# A minibinder at the surface of an I36 peptidase inhibitor

The target was a family I36 peptidase inhibitor from Streptosporangiaceae.

Target sequence: MAAALLTPLVPQAAHASGFQGCPPGSICGWSGEYYSGTMVRFRLGAGCVQPAFPIRSAVNTVGSPGIPAVASFYAATGCTGQGVGGVGPTQSAPVISPPALSVMLVW

Starting binder: QYEIYKIFEKSSKEERVAFLKKNPEILKDEEQLKGLYLFLRSKGYFDSFEDAVRFIRKLIKKAEENGNPDIIFDFLALIL

This is the structural model for those sequences.
């Protein structure tokens, strides 16, 4: 718990090697904010996915070379309306509010 | 025809996204896509122009399939 407060200065590079239980090369979402609660690992390129629980934080541990893996998050099902968050390569979203009910995974 | 690379290197992320929303035909114009690719390449994305075209075309297809054009711009906002 305390270790998370010691890494705010270099958050982006650390995500390419895994983060908070999300393995390297993956996009993950959590039921709680700040990567807490239950985690799901999304299948890259799955299209529009409705997770089993609302997503309140996310991380992308995929690196940037080649075609970037990206996830966008939507408060409604079916990836409709304006997005409420997103993670590009090595990015993290500690708060997704309102919580996401769907996720678009194109690559 | 816009010189995308020159415009974008002087713009903020928010301005780049707004520009593409106002000029969506850029995403279907191969010459202007080259400028967009070169900008994104300079930020470390895509190994080739062909990869950038495949990425953009797949975003357009997913936006159409889901009836949500914001999908295109939501994705691009994360790498612009």
């Amino acid at each position: 718990m305390a270790a998370a407060l010691l890494t705010p200065l270099v958050p982006q590079a650390a995500h390419a090697s895994g983060f908070q239980g999300c393995p390297p090369g993956s996009i993950c979402g959590w039921s709680g904010e700040y990567y807490s609660g239950t985690m799901v690992r999304f299948r890259l390129g799955a299209g529009c996915v409705q997770p089993a629980f609302p997503i309140r934080s996310a991380v992308n541990t995929v690196g940037s070379p080649g075609i970037p893996a990206v996830a966008s998050f939507y408060a409604a099902t079916g990836c409709t309306g304006q997005g409420v968050g997103g993670v590009g390569p090595t990015q993290s979203a500690p708060v997704i509010s309102p919580p996401a009910l769907s996720v678009m995974l194109v690559w | 025809q816009y010189e995308i690379y020159k415009i974008f290197e002087k713009s903020s992320k928010e301005e780049r996204v707004a520009f593409l929303k106002k000029n969506p035909e850029i995403l279907k114009d191969e010459e202007q896509l080259k400028g967009l690719y070169l900008f994104l390449r300079s930020k470390g994305y895509f190994d080739s122009f062909e990869d950038a075209v495949r990425f953009i075309r797949k975003l357009i297809k997913k936006a159409e399939e889901n009836g949500n054009p914001d999908i295109i711009f939501d994705f691009l906002a994360l790498i612009l």

All structures and binding effects described here were computed, not measured.

## The target's strands and neighboring cysteines

Step 1 was F75N+I79V. The binder's Phe75 had rested on the target's Val70, Ser72, Met104 and Val106, and its Ile79 on Pro68. The pair was predicted to bind better and was kept. Asn75 still touched Val70 and hydrogen-bonded to Ser72, Val79 stayed on Pro68, and the binder's Phe55 reached Val70. Removing a bulky ring may have let the helices settle, although this step could not separate the swaps.

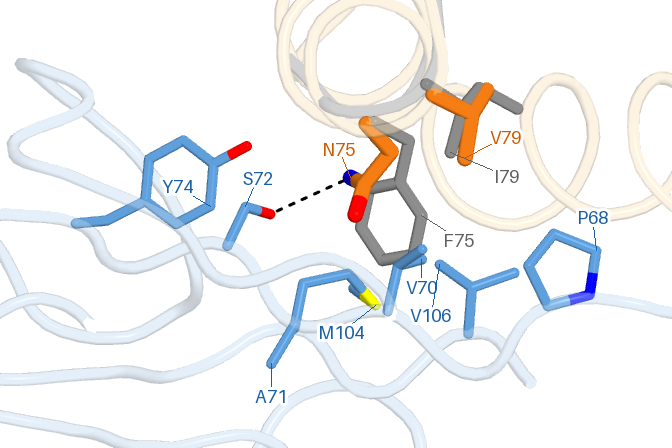
F75N+I79V near the target's Pro68, Val70 and Ser72, with old side chains gray, new ones orange and target residues blue. These views use one predicted model apiece and draw its polar contacts as dashes; only those that persist from model to model count as bonds in the text.

Step 2, L59I+N66L, changed the binder's Leu59, which lay on the target's Val106, and Asn66, which only grazed the area around Cys48 and Met104. Computed binding went down. Ile59 kept Val106 and Leu66 met Cys48, so the contacts offered no clear cause. Isoleucine's branching near the backbone may have suited the helix less well.

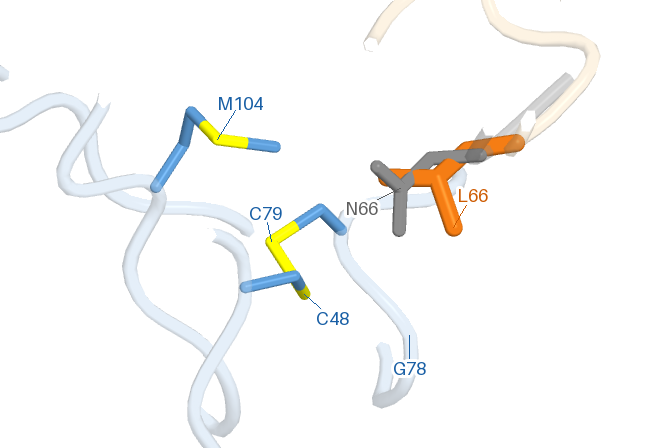
N66L beside the target's Cys48, Gly78, Cys79 and Met104.

Step 3, N66H+D70N, replaced the binder's loosely engaged Asn66 along with Asp70, which hardly reached the target's Tyr74. It came out ahead in the prediction and became the best design so far. His66 lay against the target's Cys48 and Met104 and hydrogen-bonded to the Gly78 backbone, while the binder's Asn70 and Asn68 bonded to the Gly81 backbone. Exposed loop backbone offers polar partners, and both new side chains plausibly made use of them.

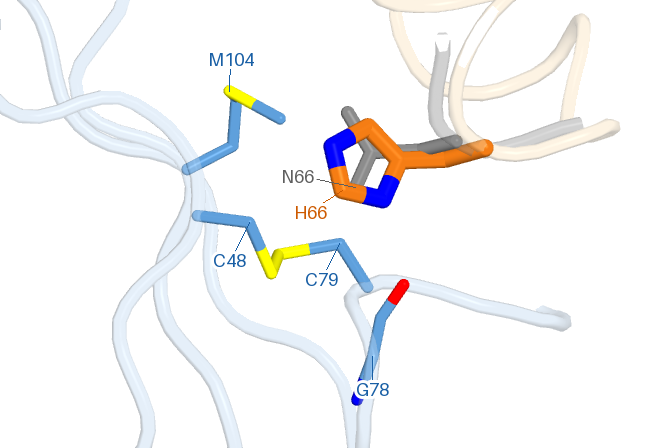
N66H beside the target's Cys48, Gly78, Cys79 and Met104.

In step 4, K58L+I71L, the binder gave up Lys58, which touched the target's Val106 and Trp107 and bonded to the Val106 backbone, and Ile71, which touched Met104. Computed binding was essentially unchanged, and neither swap was kept. Leu58 preserved the packing without the hydrogen bond, and Leu71 added the target's Tyr74. Either both swaps were tolerated or their effects cancelled.

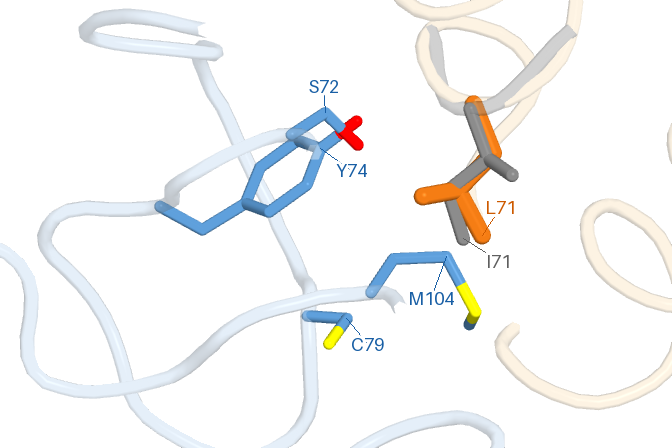
I71L near the target's Tyr74 and Met104.

## The nonpolar surface around the target's Pro68

Step 5 was the single swap F55I. The binder's Phe55 had spanned the target's Ile67, Pro68, Val70 and Trp107. The variant was predicted to bind worse. Ile55 reached only Ile67 and Trp107, and the binder's Arg54 and Lys58 lost their hold on Trp107. A broad ring apparently covered this patch better than a short, branched chain.

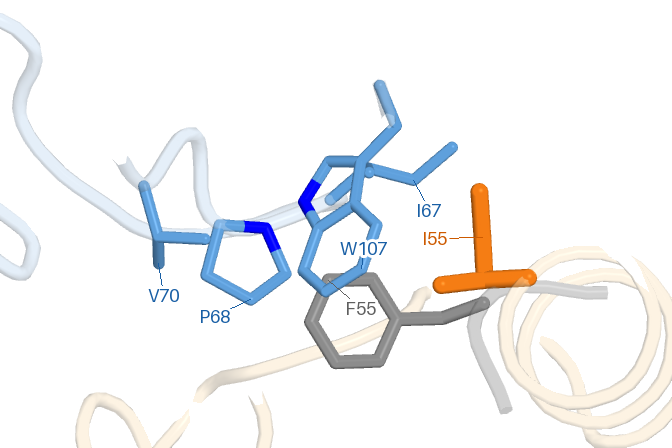
F55I among the target's Ile67, Pro68, Val70 and Trp107.

Step 6, K58A+L78Y, trimmed the binder's Lys58 at the target's Val106 and Trp107 and enlarged Leu78, which sat on Val70, Gly86 and Val87. The pair was predicted to destabilize the complex. Tyr78 added contact with Gly85 and a bond to the Gly86 backbone, but Ala58 lost Val106, and the binder's Phe55 left Val70. Lost packing, crowding by tyrosine, or both could have been responsible.

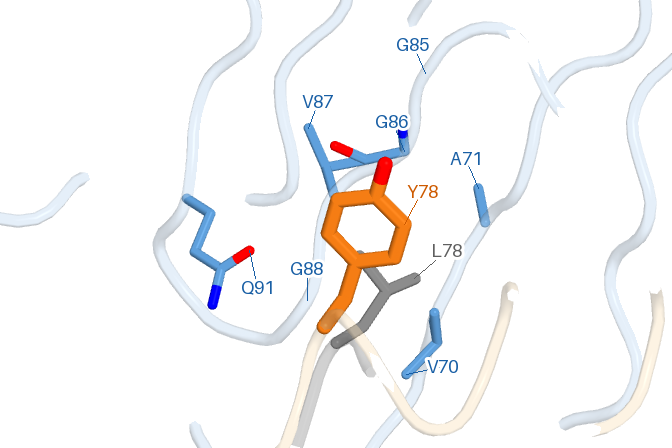
L78Y near the target's Val70, Gly85, Gly86 and Val87.

Step 7 was F46L+L59W. The binder's Phe46 had covered the target's Ile67 and Pro68 and shared a backbone hydrogen bond with Gly66, while Leu59 touched Val106. This design came out behind in the prediction. Leu46 lost Pro68, Trp59 found no new partner, and the binder's Lys58 lost its hydrogen bond. Aromatic rings stack well on proline, so leucine may have been a poor substitute, though tryptophan's bulk could also have hurt.

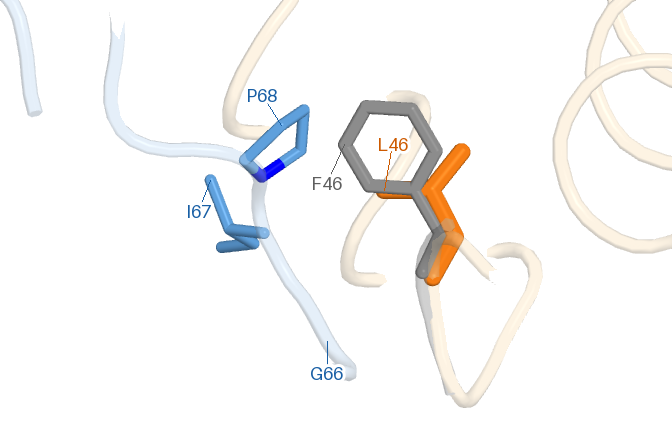
F46L beside the target's Gly66, Ile67 and Pro68.

Step 8, N75W, put a large ring where the binder's Asn75 had touched the target's Val70 and bonded to Ser72. Computed binding fell. Trp75 packed against Pro68 and Val70 but lost the bond, and the binder's Asp51, Arg54 and Phe55 let go of Ile67, Trp107 and Pro68, respectively. The ring probably displaced the neighboring helix.

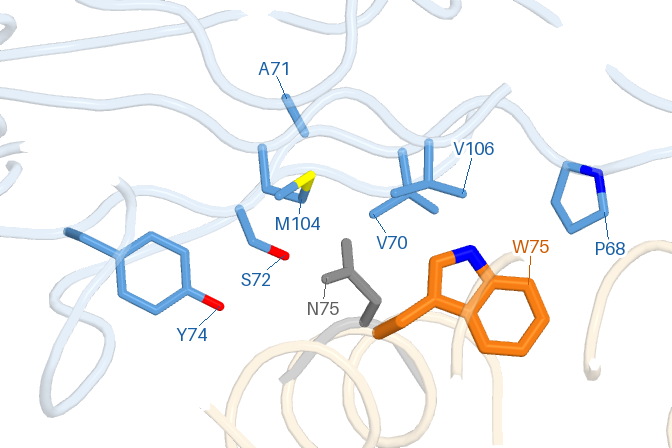
N75W near the target's Pro68, Val70 and Ser72.

Step 9, V79I, restored the starting residue where the binder's Val79 rested on the target's Pro68. It was predicted to stabilize the complex and was carried forward. The partner was still Pro68, but the extra carbon presumably filled the space more snugly. This suggested that F75N had supplied the gain in step 1.

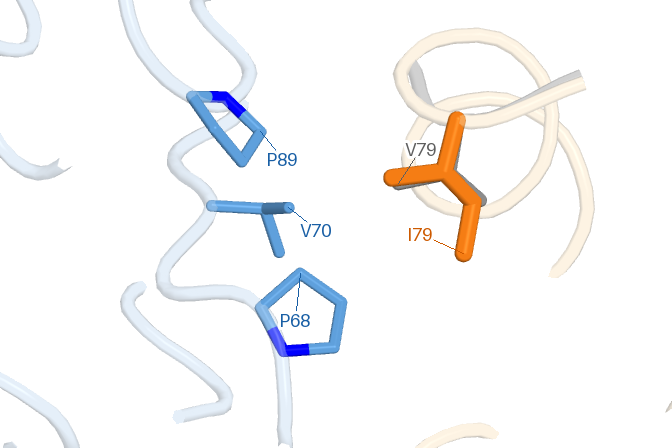
V79I near the target's Pro68, Val70 and Pro89.

## Polar contacts at the target's Ser72, Tyr74 and Gly81

Step 10, D47K+N75H, reversed the charge of the binder's Asp47, which only brushed the target's Gly66, and replaced Asn75 at Val70 and Ser72. The design was predicted to bind worse. Lys47 stayed peripheral. His75 kept the Ser72 bond and added Met104 and Val106, yet the binder's Phe55 lost Val70. A ring at 75 again seemed to interfere with Phe55, although the charge reversal may have contributed.

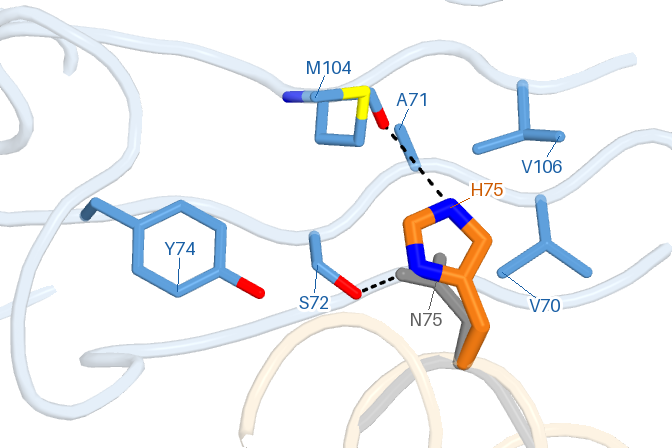
N75H near the target's Val70, Ser72, Met104 and Val106.

Step 11 was K58R+N70M. The binder's Lys58 had engaged the target's Val106 and Trp107, and Asn70 had bonded to the Gly81 backbone. The result came out about level with the best design so far, which was retained. Arg58 reproduced lysine's contacts, while Met70 made little contact at all. The Asn70 bond therefore looked dispensable, unless arginine made up for it.

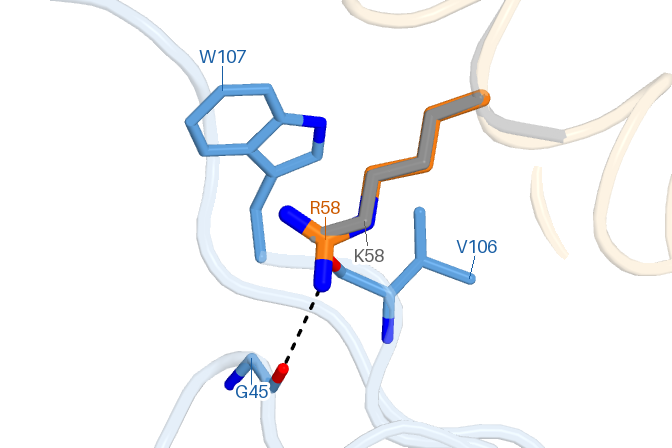
K58R beside the target's Gly45, Val106 and Trp107.

Step 12, I71R+D74H, replaced the binder's Ile71, on the target's Met104, and Asp74, which hydrogen-bonded to Tyr74. Computed binding dropped sharply. Arg71 shifted to Tyr74 and Cys79, and His74 kept the Tyr74 bond while adding Ser72, Gly83 and Gly85. However, the binder's Arg71 and Lys62 were both off Met104, and His66 lost its Gly78 bond. Uncovering Met104 and confining a charged group probably outweighed the new contacts.

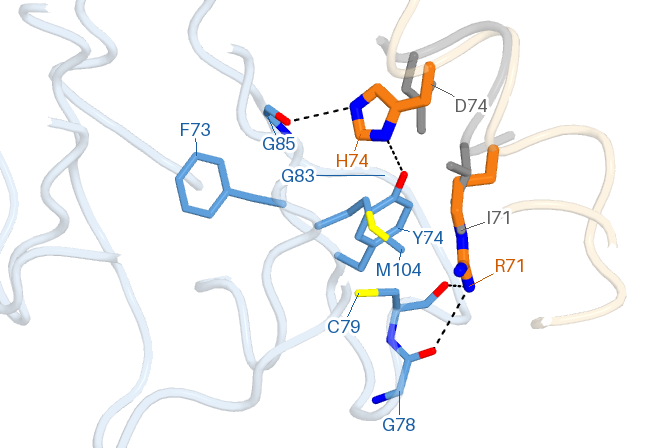
I71R+D74H near the target's Tyr74, Cys79, Gly83 and Met104.

Step 13, F46V+D74N, shrank the binder's Phe46 at the target's Gly66, Ile67 and Pro68 and neutralized Asp74 opposite Tyr74. It came out behind in the prediction. Asn74 still bonded to Tyr74, but Val46 largely disengaged, leaving the Gly66 backbone bond to the binder's Asp47. The binder's His66 also lost its bond. The missing ring was a likely cause, though the lost charge could not be excluded.

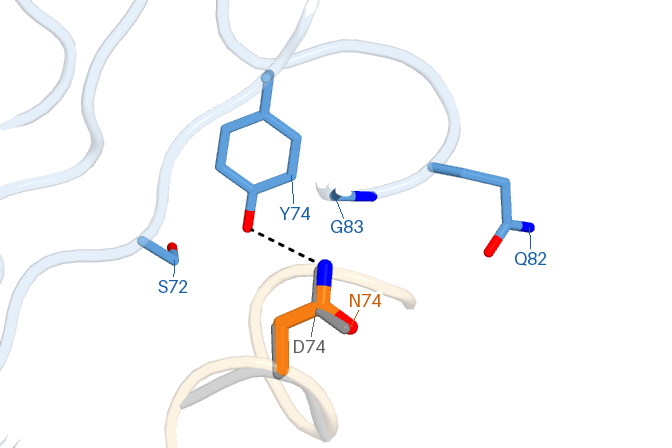
D74N near the target's Ser72, Tyr74 and Gly83.

Step 14 was D47Y+N68M. The binder's Asp47 had skimmed the target's Gly66, whereas Asn68 touched Thr80 and bonded to the backbone of Cys79 and Gly81. The pair was predicted to bind far worse. Tyr47 gained packing on Pro65 and Gly66, but Met68 kept only Thr80, and the binder's Asn70 lost its bond too. Methionine cannot replace an amide's hydrogen bonds, which probably explained much of the loss.

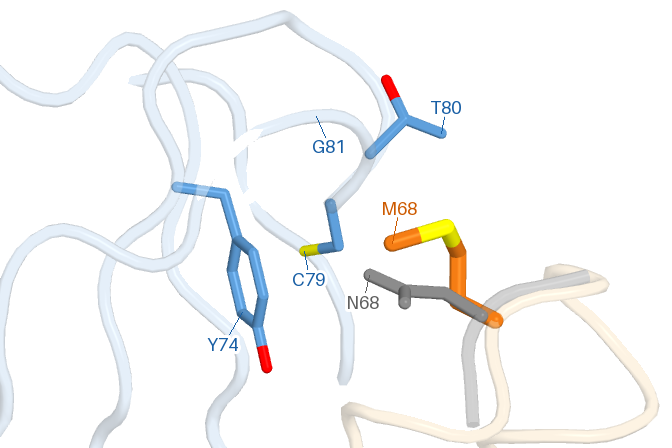
N68M beside the target's Cys79, Thr80 and Gly81.

## The rim at the target's Trp107 and the binder's last helix

Step 15, G44A+R54K, altered the binder's Gly44, scarcely in contact with the target's Pro65, and Arg54, which lay on Trp107. Computed binding went down. Ala44 only grazed Ser64, and Lys54 drew away from Trp107. Arginine's flat end may have suited the indole ring better, or the binder's loop may have needed glycine's flexibility.

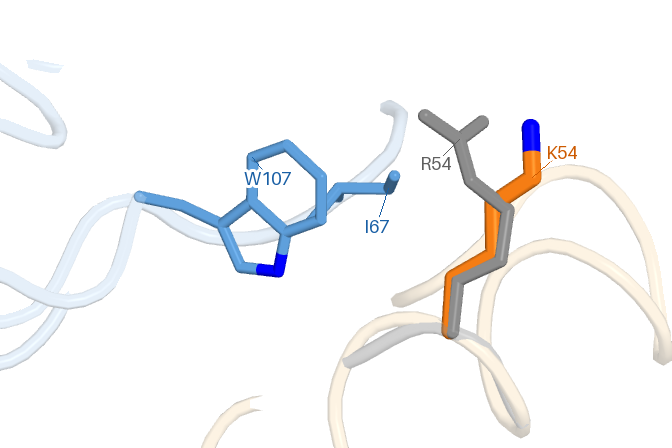
R54K near the target's Ile67 and Trp107.

Step 16, N75A, removed the binder side chain that touched the target's Val70 and bonded to Ser72. The design was predicted to bind about as well and was not adopted. Ala75 hardly reached either residue, and the binder's Leu78 lost Val70. Asparagine's advantage over the rings thus seemed to lie more in its size than in its hydrogen bond.

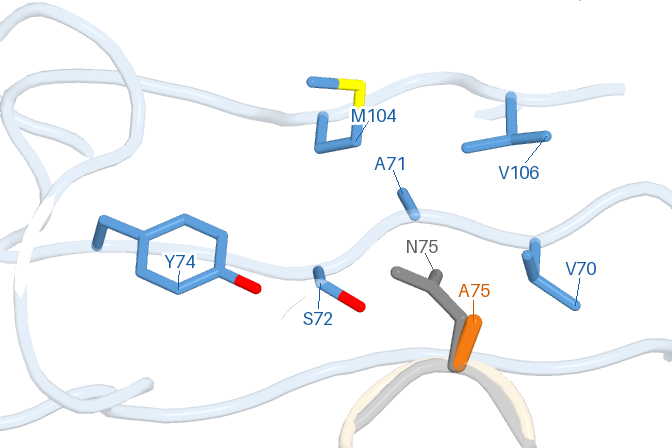
N75A near the target's Val70 and Ser72.

Step 17 was D51S+L78N. The binder's Asp51 had touched the target's Ile67, and Leu78 had covered Val70, Gly86 and Val87, with its backbone bonded to Gln91. The pair was predicted to destabilize the complex greatly. Both positions kept their partners, and Asn78 added bonds to Ser72 and the Ala71 backbone. These probably failed to repay the cost of burying an amide against nonpolar residues, although D51S was not tested alone.

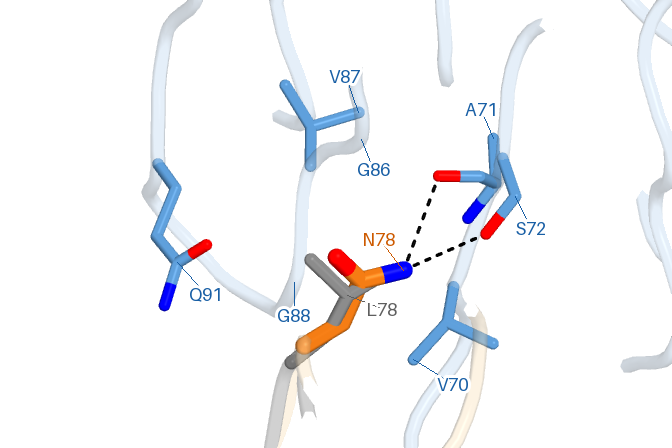
L78N among the target's Val70, Ala71, Ser72 and Val87.

Step 18, R54K+I79D, changed the binder's Arg54, on the target's Trp107, and Ile79, on Pro68. It came out far behind in the prediction. Both contacts persisted, but Asp79 now pressed a charge against a proline ring that could not replace its lost water. Since R54K had accompanied a smaller loss in step 15, aspartate was the likelier main cause.

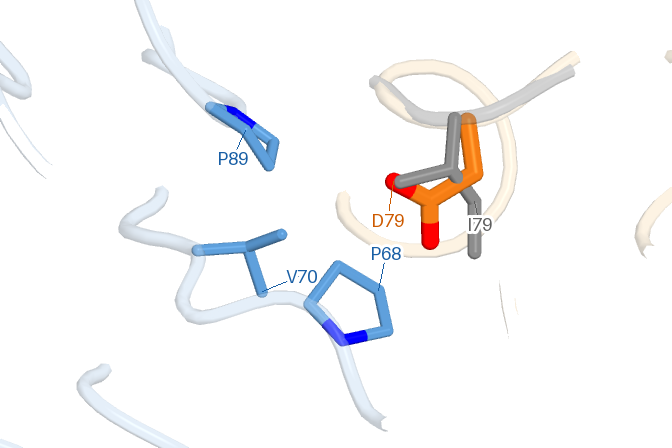
I79D near the target's Pro68, Val70 and Pro89.

## The whole interface

The best design overall came from step 9 and carried N66H+D70N+F75N relative to the start. It was predicted to bind far better than the starting binder, with a confidently modelled interface.

Final binder: QYEIYKIFEKSSKEERVAFLKKNPEILKDEEQLKGLYLFLRSKGYFDSFEDAVRFIRKLIKKAEEHGNPNIIFDNLALIL

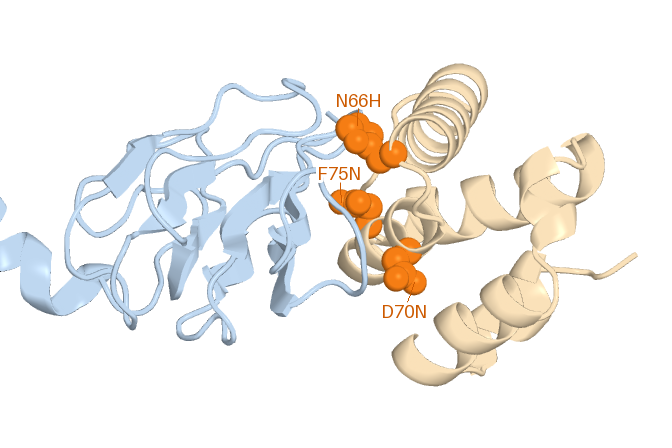
The final complex, with the target pale blue, the binder pale orange and side chains that differ from the start as orange spheres.

The predictions favored nonpolar cover for the target's Ile67, Pro68, Val70, Val87 and Met104. The binder supplied it with phenylalanine at 46 and 55, leucine at 78, and isoleucine at 71 and 79. At the rim, they favored retaining the binder's Arg54 and a long side chain at 58 against the target's Trp107. Along the target's Gly78 to Gly81 loop, they favored hydrogen-bonding residues, notably the binder's His66 and Asn68, with position 70 more permissive and Asp74 facing the target's Tyr74. Only the preferences at binder positions 55, 75 and 79 were tested by single swaps.

Binder position 75 did best in the predictions when small, as asparagine or alanine. The changes to avoid were rings there, smaller side chains at 46 or 55, loss of the amide at 68, and polar or charged groups at 71, 78 or 79, even when they added hydrogen bonds.